# A nanobody against a putative bacterial restriction endonuclease domain

A glutamate at the start of a strand, with an arginine as its next neighbour, was the most distinctive residue of the site studied here. It belonged to the target, a putative restriction endonuclease domain-containing protein from bacteria, and the binder was a nanobody of 124 residues. All structures and effects described here were model predictions, untested by experiment.

Target sequence: MSFARHIEQTDPPRPARETLPTMYDLPSEDPEEPGLPDEFHDFQPELLRMTFQPPAYPLEQVFSASDMNLYYDVRHPNRYKRPDWFGVVGVSKLYEGRDLRLSYVIWQEGVNPFVVVELLSPDTEAEDLGRTEQKDNQPPTKWQVYEQILRIPYYVVFSRYTERLQVFRLQGGHYQELDLSEPKVWMPEIALGLGLWQGEFAGINRLWLRWYDRKGNWVSTEAEQERQRAEQERRRAERLAQQLRALGIDPDDDPQSDQF

Starting nanobody: QVQLQESGGGLVQPGSSLRLSCAASGFTFSNYEMHWVRQAPGKGPEWVSSITPSGLNINYATSVKGRFSISRDNPSKTLYLQMNSLRPEDSAVYYCAAENTLLARPPGGGFDYRGQGTQVTVSS

Predicted complex (target, then binder):
């Protein structure tokens, strides 16, 4: 029995990690969905993770995941959803400050996701857009879990096929679809925005979901920052070389130049 | 003030080619899915083709697939329809239409904007 850990509470109460299932007690894989559906479901969440940098939180207090089991109901510990990507603020980046997560267990973490992103596929579109209903004796739908159980502030749905970006904001206990004037949304609570960016990531030039800052600038990846630093150093070297040539010194006449 | 202005129509013989253009202004062209729709006299409108905002995804009606080619140029805010191997049944007024994919609305909503159309006549 993979869910046997449920120890009766005491007075004073014992912590959830001692009385309820943890991520070590619960499955980290879904046997019915053993892999990613396509390359977009691999690369798109990676860009979201790299750029999810809310300024009010140190990076050690920011977590995001893709295709990770999200356990949402302690009374039914075998029920989970697997968002394509979700972001959390105000929780340790590492599980209990120590290790990578196997899954995200709500009753252990104590902090719900702030934002969930679903990347539409033909097989999941109806579920992702809340067009299915819970059948008798079945788990709640994805929509019910995000809206009613977890009360996630922002639910974002994007189709690479139609390029439609839909953003649902939790208002009065229900999701309301936002009218967007631009293909982007500002989330004041975390001082970040999410939008469609045309550009190159992982060698692929296409339309991506990406985080942007208060000034409207796309949040840079580490690779982009390194490229910028290298270009700045190259330009400095060129300026110095031109200055040396103006003084009659050949900067290419370096005794060590063939060590390259 | 939104404008969609089609051009490039005319009278041609069967088997000829035509290239239609649609110049857009007054809205952010790159945020819209663009469509060609045609209407022959006494008939309802017929959807011809669509292209997503980035240009990466294209669809055609079965009646034109393999003969027509849709494209867009976002910097110049222009939509195109290359029509090859024209047939008399292709005769119609051709409209470009824009669909805002960012607005929250019921499924099956119509186009946000439509042009005045350009006449294509393929005479036998």
């Amino acid at each position: 029995m993979s869910f046997a850990r449920h120890i009766e509470q005491t007075d004073p109460p014992r912590p959830a990690r001692e009385t309820l299932p943890t991520m070590y007690d619960l499955p980290s894989e879904d046997p019915e969905e053993p892999g990613l559906p396509d390359e977009f479901h691999d690369f798109q969440p990676e860009l979201l993770r790299m750029t999810f940098q809310p300024p009010a939180y140190p990076l050690e207090q920011v977590f995001s995941a893709s295709d990770m089991n999200l356990y949402y109901d302690v009374r039914h510990p075998n029920r989970y959803k697997r968002p394509d990507w979700f972001g959390v603020v105000g929780v340790s980046k590492l599980y209990e400050g120590r290790d990578l997560r196997l899954s995200y267990v709500i009753w252990q973490e104590g902090v719900n996701p702030f934002v969930v992103v679903e990347l539409l596929s033909p097989d999941t579109e109806a579920e992702d857009l809340g067009r299915t209903e819970q059948k008798d004796n079945q788990p709640p739908t994805k929509w019910q879990v995000y809206e009613q159980i977890l009360r996630i502030p922002y639910y974002v749905v994007f189709s690479r096929y139609t390029e439609r970006l839909q953003v649902f904001r939790l208002q009065g206990g229900h999701y309301q679809e936002l009218d967007l004037s631009e293909p982007k949304v500002w989330m004041p609570e975390i001082a970040l925005g999410l939008g469609l960016w045309q550009g190159e990531f992982a060698g692929i030039n296409r339309l991506w979901l990406r985080w942007y800052d208060r000034k409207g600038n796309w949040v840079s990846t580490e690779a982009e920052q390194e490229r910028q630093r290298a270009e700045q150093e190259r330009r400095r070297a060129e300026r110095l070389a031109q200055q040396l040539r103006a003084l009659g010194i050949d900067p290419d006449d370096d005794p060590q130049s063939d060590q390259f | 003030q939104v404008q969609l202005q089609e051009s490039g129509g005319g009278l041609v013989q069967p088997g000829s080619s035509l290239r239609l253009s649609c110049a857009a202004s007054g809205f952010t062209f790159s945020n819209y899915e663009m469509h060609w729709v045609r209407q022959a006299p006494g008939k309802g409108p017929e959807w011809v083709s669509s292209i997503t905002p980035s240009g990466l995804n294209i669809n055609y009606a079965t009646s034109v697939k393999g003969r027509f080619s849709i494209s867009r140029d976002n910097p110049s805010k222009t939509l195109y329809l290359q029509m090859n191997s024209l047939r008399p049944e292709d005769s119609a007024v051709y409209y470009c239409a824009a669909e805002n994919t960012l607005l929250a609305r019921p499924p099956g909503g119509g186009f946000d904007y439509r042009g005045q159309g350009t006449q294509v006549t393929v005479s036998s």

Residues were numbered sequentially along each chain, not by an antibody scheme. In the starting complex, the binder's CDR2 gathered around that glutamate, target E163, while CDR3 lay against target R164 and the stretch from E177 to P183. Each variant was made from, and compared with, the parent sequence, meaning the best design up to that point.

Variant 1. For P53L, in CDR2, predicted binding was greatly improved relative to the parent sequence. Proline had rested against target E163, whereas leucine hydrogen-bonded to it through the backbone, plausibly using the amide hydrogen that proline lacks. Elsewhere, binder N31 gained a hydrogen bond to target E182, and binder R105 no longer sat close to the like charge of target R164, although binder N57 lost its bond to the backbone of target R160. The substitution was carried forward.

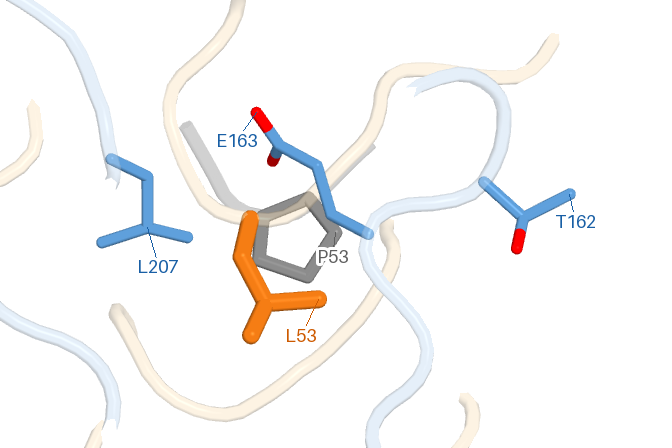
P53L beside target T162, E163 and L207, with the old side chain in gray, the new one in orange and target residues in blue. Each close-up shows one of several predicted models, with close polar atoms joined by dashes; the text goes by what most predictions agree on, which may be fewer bonds.

Variant 2. Carrying R105P in CDR3, the nanobody was predicted to bind the target far less readily. The arginine had only grazed target R164, yet the proline variant could not be placed reliably on the target. So slight a contact did not explain the loss, and R105 was retained.

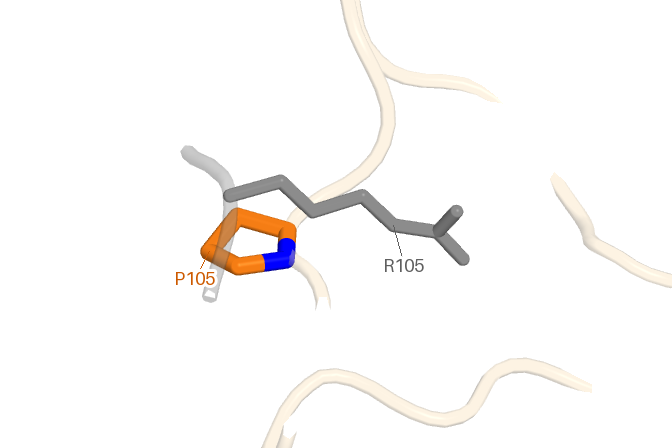
R105P, with no target residue near enough to be drawn.

Variant 3. Against the parent sequence, S54D was predicted to make a much poorer binder. This CDR2 serine had hydrogen-bonded to target E163 through both backbone and side chain, and had touched target L207. No dependable arrangement emerged for the variant, which was discarded. Aspartate probably failed because it removed a hydroxyl donor and set one carboxylate beside another.

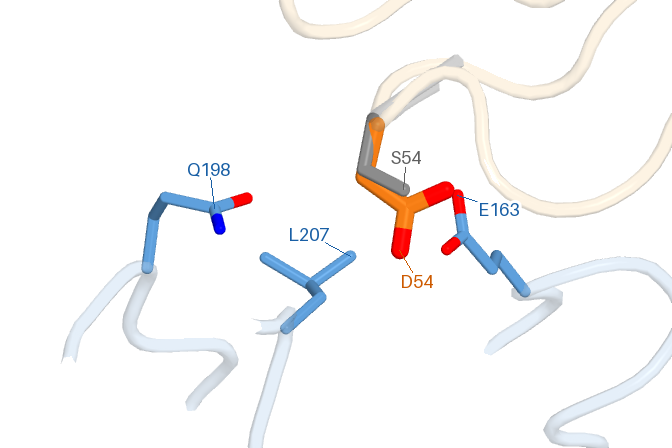
S54D with target E163, Q198 and L207.

Variant 4. T52Y+S54R+A104R sharply weakened computed binding to the target. Binder T52 had lain against target T162 and E163 and, like S54, had hydrogen-bonded to E163. In CDR3, A104 had touched target E177 and made a backbone bond to target D179. The larger side chains may have crowded these close contacts despite the arginines' complementary charge, but the model offered no trustworthy complex to show it. The parent sequence stood.

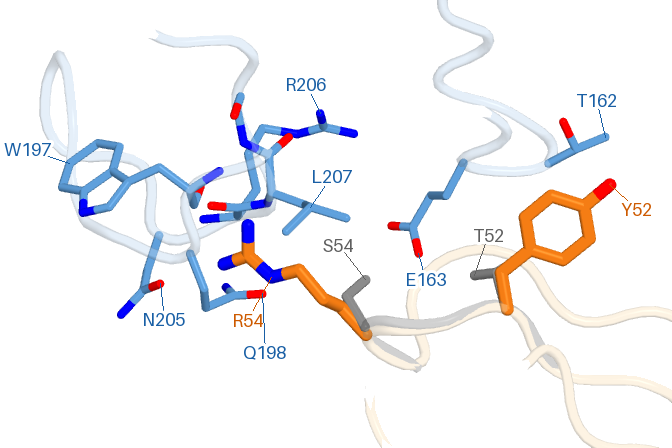
T52Y and S54R amid target residues including T162, E163, Q198 and L207.

Variant 5. For L102I+L103I+A104D, all in CDR3, the prediction was much weaker binding than that of the parent sequence. Binder L102 had paired backbone to backbone with target L180 and nestled against L180, E182 and P183, while binder L103 had leaned on target D179. The variant's placement was uncertain, and it was dropped. An aspartate near target E177 and D179 could have been repelled, or the β-branched isoleucines could have fitted poorly.

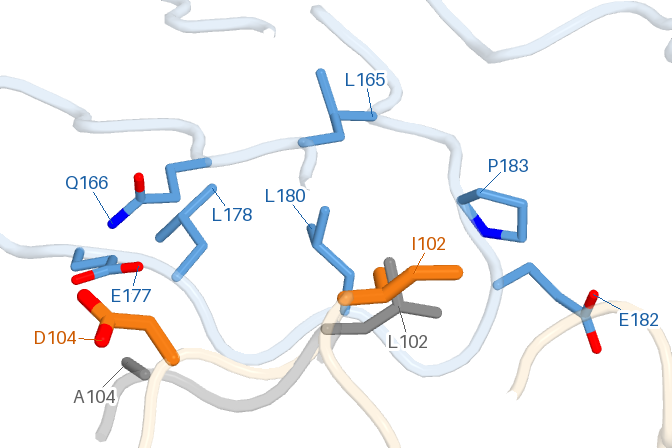
L102I and A104D with target residues including E177, L180, E182 and P183.

Variant 6. With N57D in CDR2, the nanobody was expected to bind much less readily. The asparagine had lain against target Y161, and no convincing bound position was found once it was replaced. Because aspartate has nearly the same shape, the likely cause was its negative charge near target E163 or the loss of the amide donor. N57 was kept.

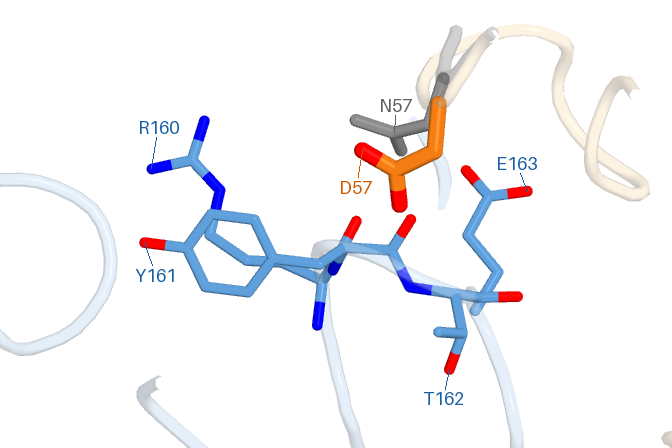
N57D with target R160, Y161, T162 and E163.

Variant 7. Compared with the parent sequence, L56M+N57L+P107E gave a far poorer binder in the model. Binder L56 had only brushed target E163 and R206, and P107 in CDR3 had been just as marginal at target R164. The contact of binder N57 with target Y161 was the firmest at stake, which made that substitution a suspect, though an unproven one. The new contacts could not be assigned, and the variant was set aside.

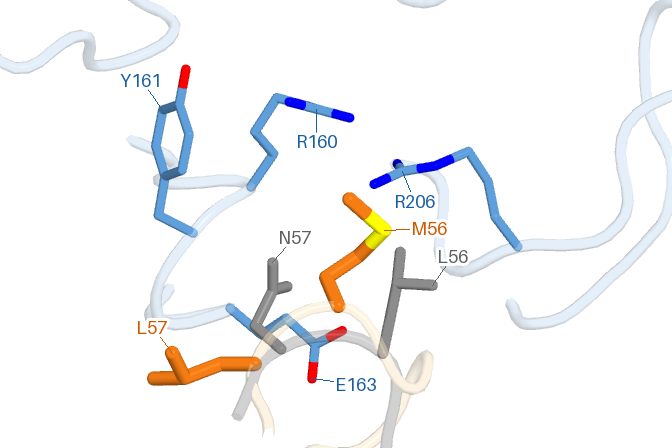
N57L and L56M with target R160, Y161, E163 and R206.

Variant 8. N31W+L53N+L102W greatly weakened predicted binding. Binder N31, in CDR1, had hydrogen-bonded to target E182 and shared target P183 with binder L102, while binder L53 had supplied its backbone bond to target E163. Two tryptophans directed at one short loop may have been too bulky, although the effect of L53N could not be separated. The variant had no well-defined complex and was not retained.

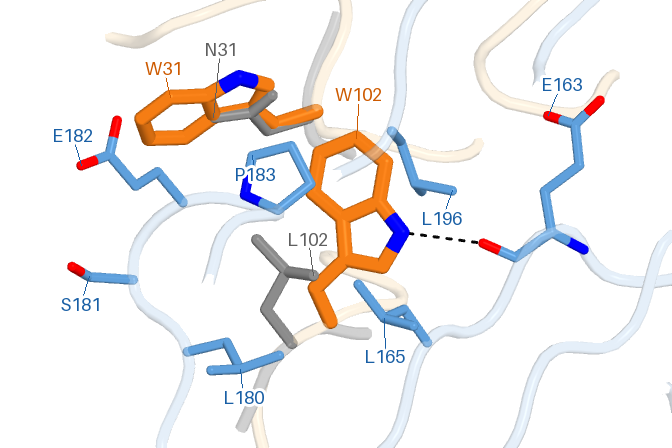
L102W and N31W with target residues including L180, S181, E182 and P183.

Variant 9. For L53D+S54M+T101S, modelled binding fell far below that of the parent sequence. The substitutions put an acid beside target E163, removed the serine hydroxyl that had bonded to it, and took a methyl group from the CDR3 threonine that had rested on target R164. Any of these might have contributed, and the variant's geometry was too uncertain to distinguish them. None was kept.

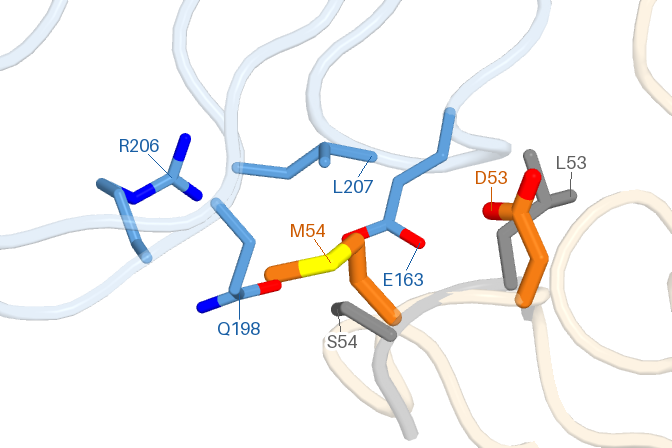
S54M and L53D with target E163, Q198, R206 and L207.

Variant 10. Bearing S54E+L103V+A104S, the nanobody was predicted to bind far less readily. The original residues had met target E163, D179 and E177, respectively, and no reliable contacts could be modelled for their replacements. Repulsion between the new glutamate and target E163 would have been consistent with S54D, though the CDR3 changes may also have mattered. The parent sequence was unchanged.

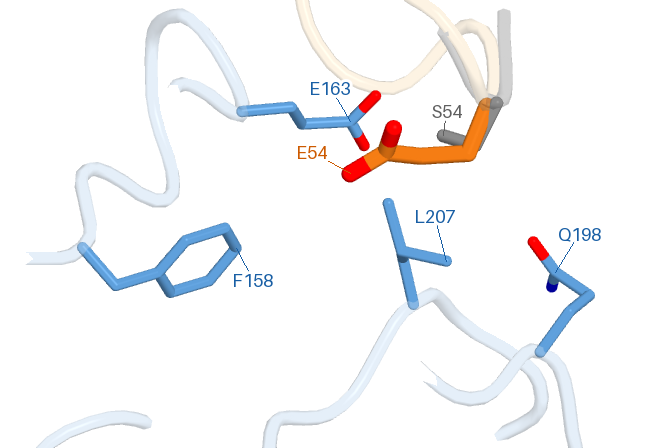
S54E with target F158, E163, Q198 and L207.

Variant 11. Against the parent sequence, L53P+L103K+R105P was predicted to yield a better binder. The restored P53 gave up the backbone bond to target E163 and rested against it again. Binder position 103 exchanged contact with target D179 for a backbone hydrogen bond to target R164, and binder P105 settled against that same arginine. Binder N31 left target E182 and P183 to bond with the backbone of S181, binder N57 traded target Y161 for the backbone of R160, and binder L56 closed on target R206. Since R105P alone had fared badly and P53L had helped, the substitutions appeared to depend on one another, and none could take sole credit. All three were carried forward.

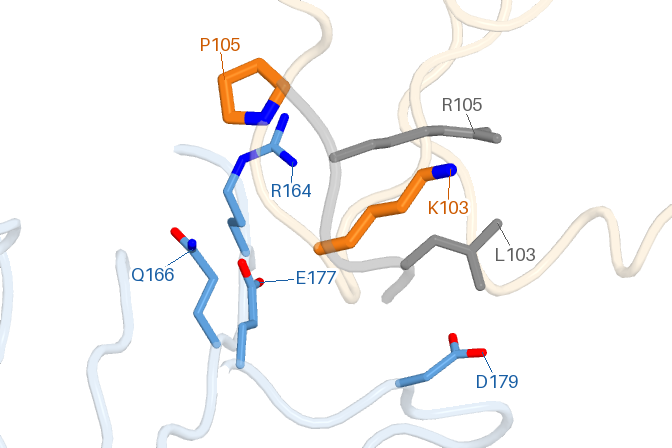
L103K and R105P with target R164, Q166, E177 and D179.

Variant 12. E33A+S54L+L102I severely weakened computed binding. Binder E33, in CDR1, had scarcely reached target T162, whereas binder S54 had bonded to target E163 and binder L102 had fitted against target L180, E182 and P183. Loss of the serine hydroxyl was again a plausible cause, but it was not isolated, and no credible complex was obtained. The variant was dropped.

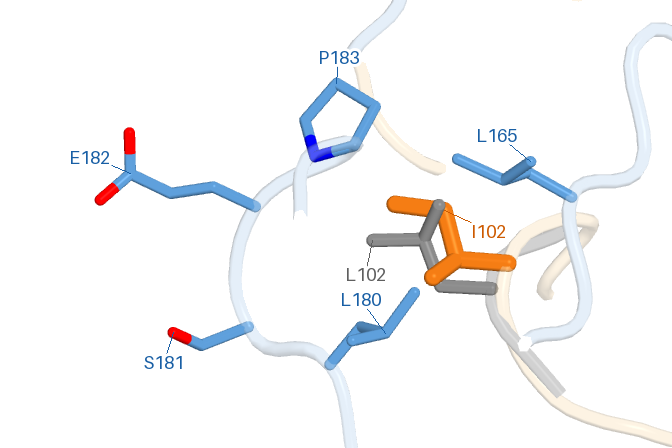
L102I with target L165, L180, S181, E182 and P183.

Variant 13. For E33L, predicted binding was improved relative to the parent sequence. Where glutamate had only skimmed target T162, leucine packed against it, and binder L102 added a contact with target S181. A nonpolar side chain probably suited the threonine's methyl group, and removing a negative charge near an acidic site may also have helped. The substitution was carried forward.

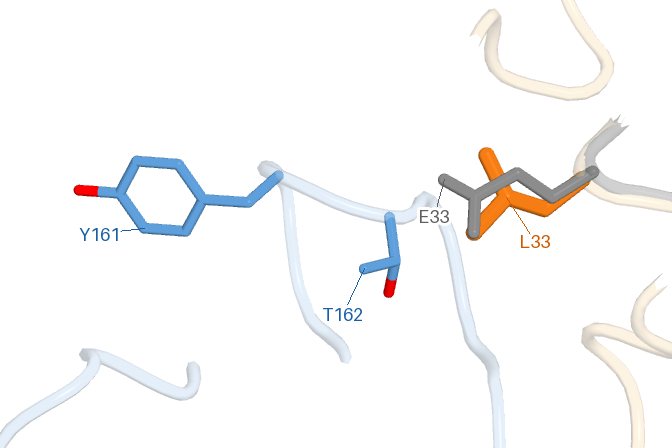
E33L with target Y161 and T162.

Variant 14. With S54K+T101N+L102V, the nanobody was expected to bind much less readily. Binder S54 had held target E163, binder T101 had touched target R164 and paired with the backbone of L165, and binder L102 had covered target L180 through P183. The variant could not be positioned with confidence and was not kept. Any attraction between lysine and the target glutamate apparently did not offset the disturbance of these close fits.

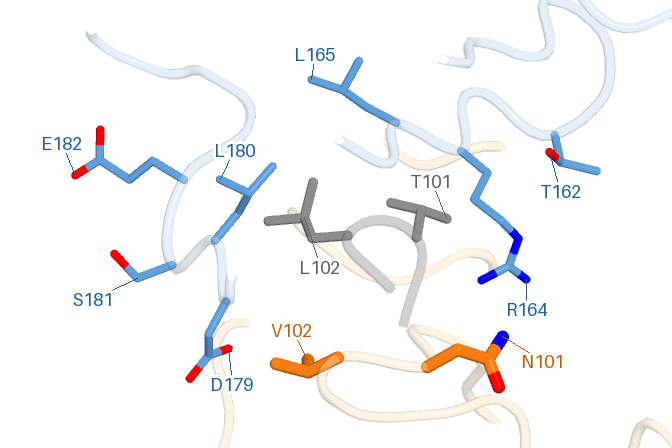
T101N and L102V with target residues including R164, L165, L180 and E182.

The best design overall was variant 13, which differed from the start by E33L+L103K+R105P. It was predicted to bind far better than the starting nanobody, and its interface was modelled with confidence.

Final nanobody: QVQLQESGGGLVQPGSSLRLSCAASGFTFSNYLMHWVRQAPGKGPEWVSSITPSGLNINYATSVKGRFSISRDNPSKTLYLQMNSLRPEDSAVYYCAAENTLKAPPPGGGFDYRGQGTQVTVSS

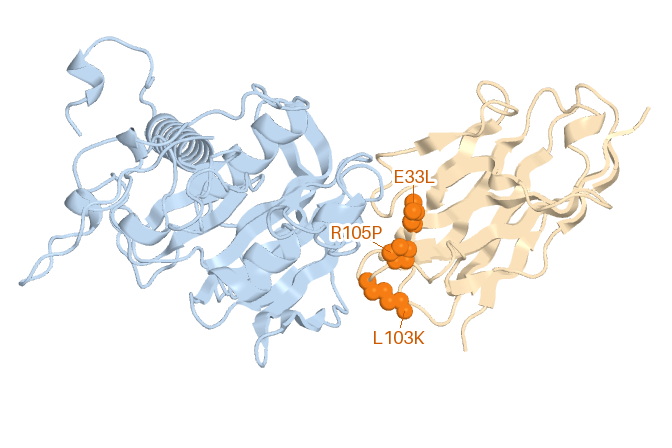
The whole final complex, with the target in pale blue, the binder in pale orange and the side chains that differ from the start as orange spheres.

The predictions favored a binder organized around target E163 and R164. The glutamate was best served by small, neutral hydrogen-bond donors, namely binder T52, S54 and N57. The arginine took a salt bridge from binder E99, backbone bonds from N100 and K103, and packing from T101 and P105. Around this core, binder leucines supplied nonpolar contacts: L33 on target T162, L56 on target R206, and L102 on the target loop from L180 to P183. Hydrogen bonds from binder N31, T101 and A104 to target S181, L165 and E177, respectively, completed the interface.

The clearest thing to avoid was aspartate at binder position 54 or 57, each strongly disfavored on its own. Every variant that replaced S54, T101, L102 or A104 also fared far worse, which argued for keeping their sizes and shapes, although most of that evidence came from combined substitutions. Proline at position 105 was favored only in the company of P53 and K103, so the predictions supported treating those three residues as a set.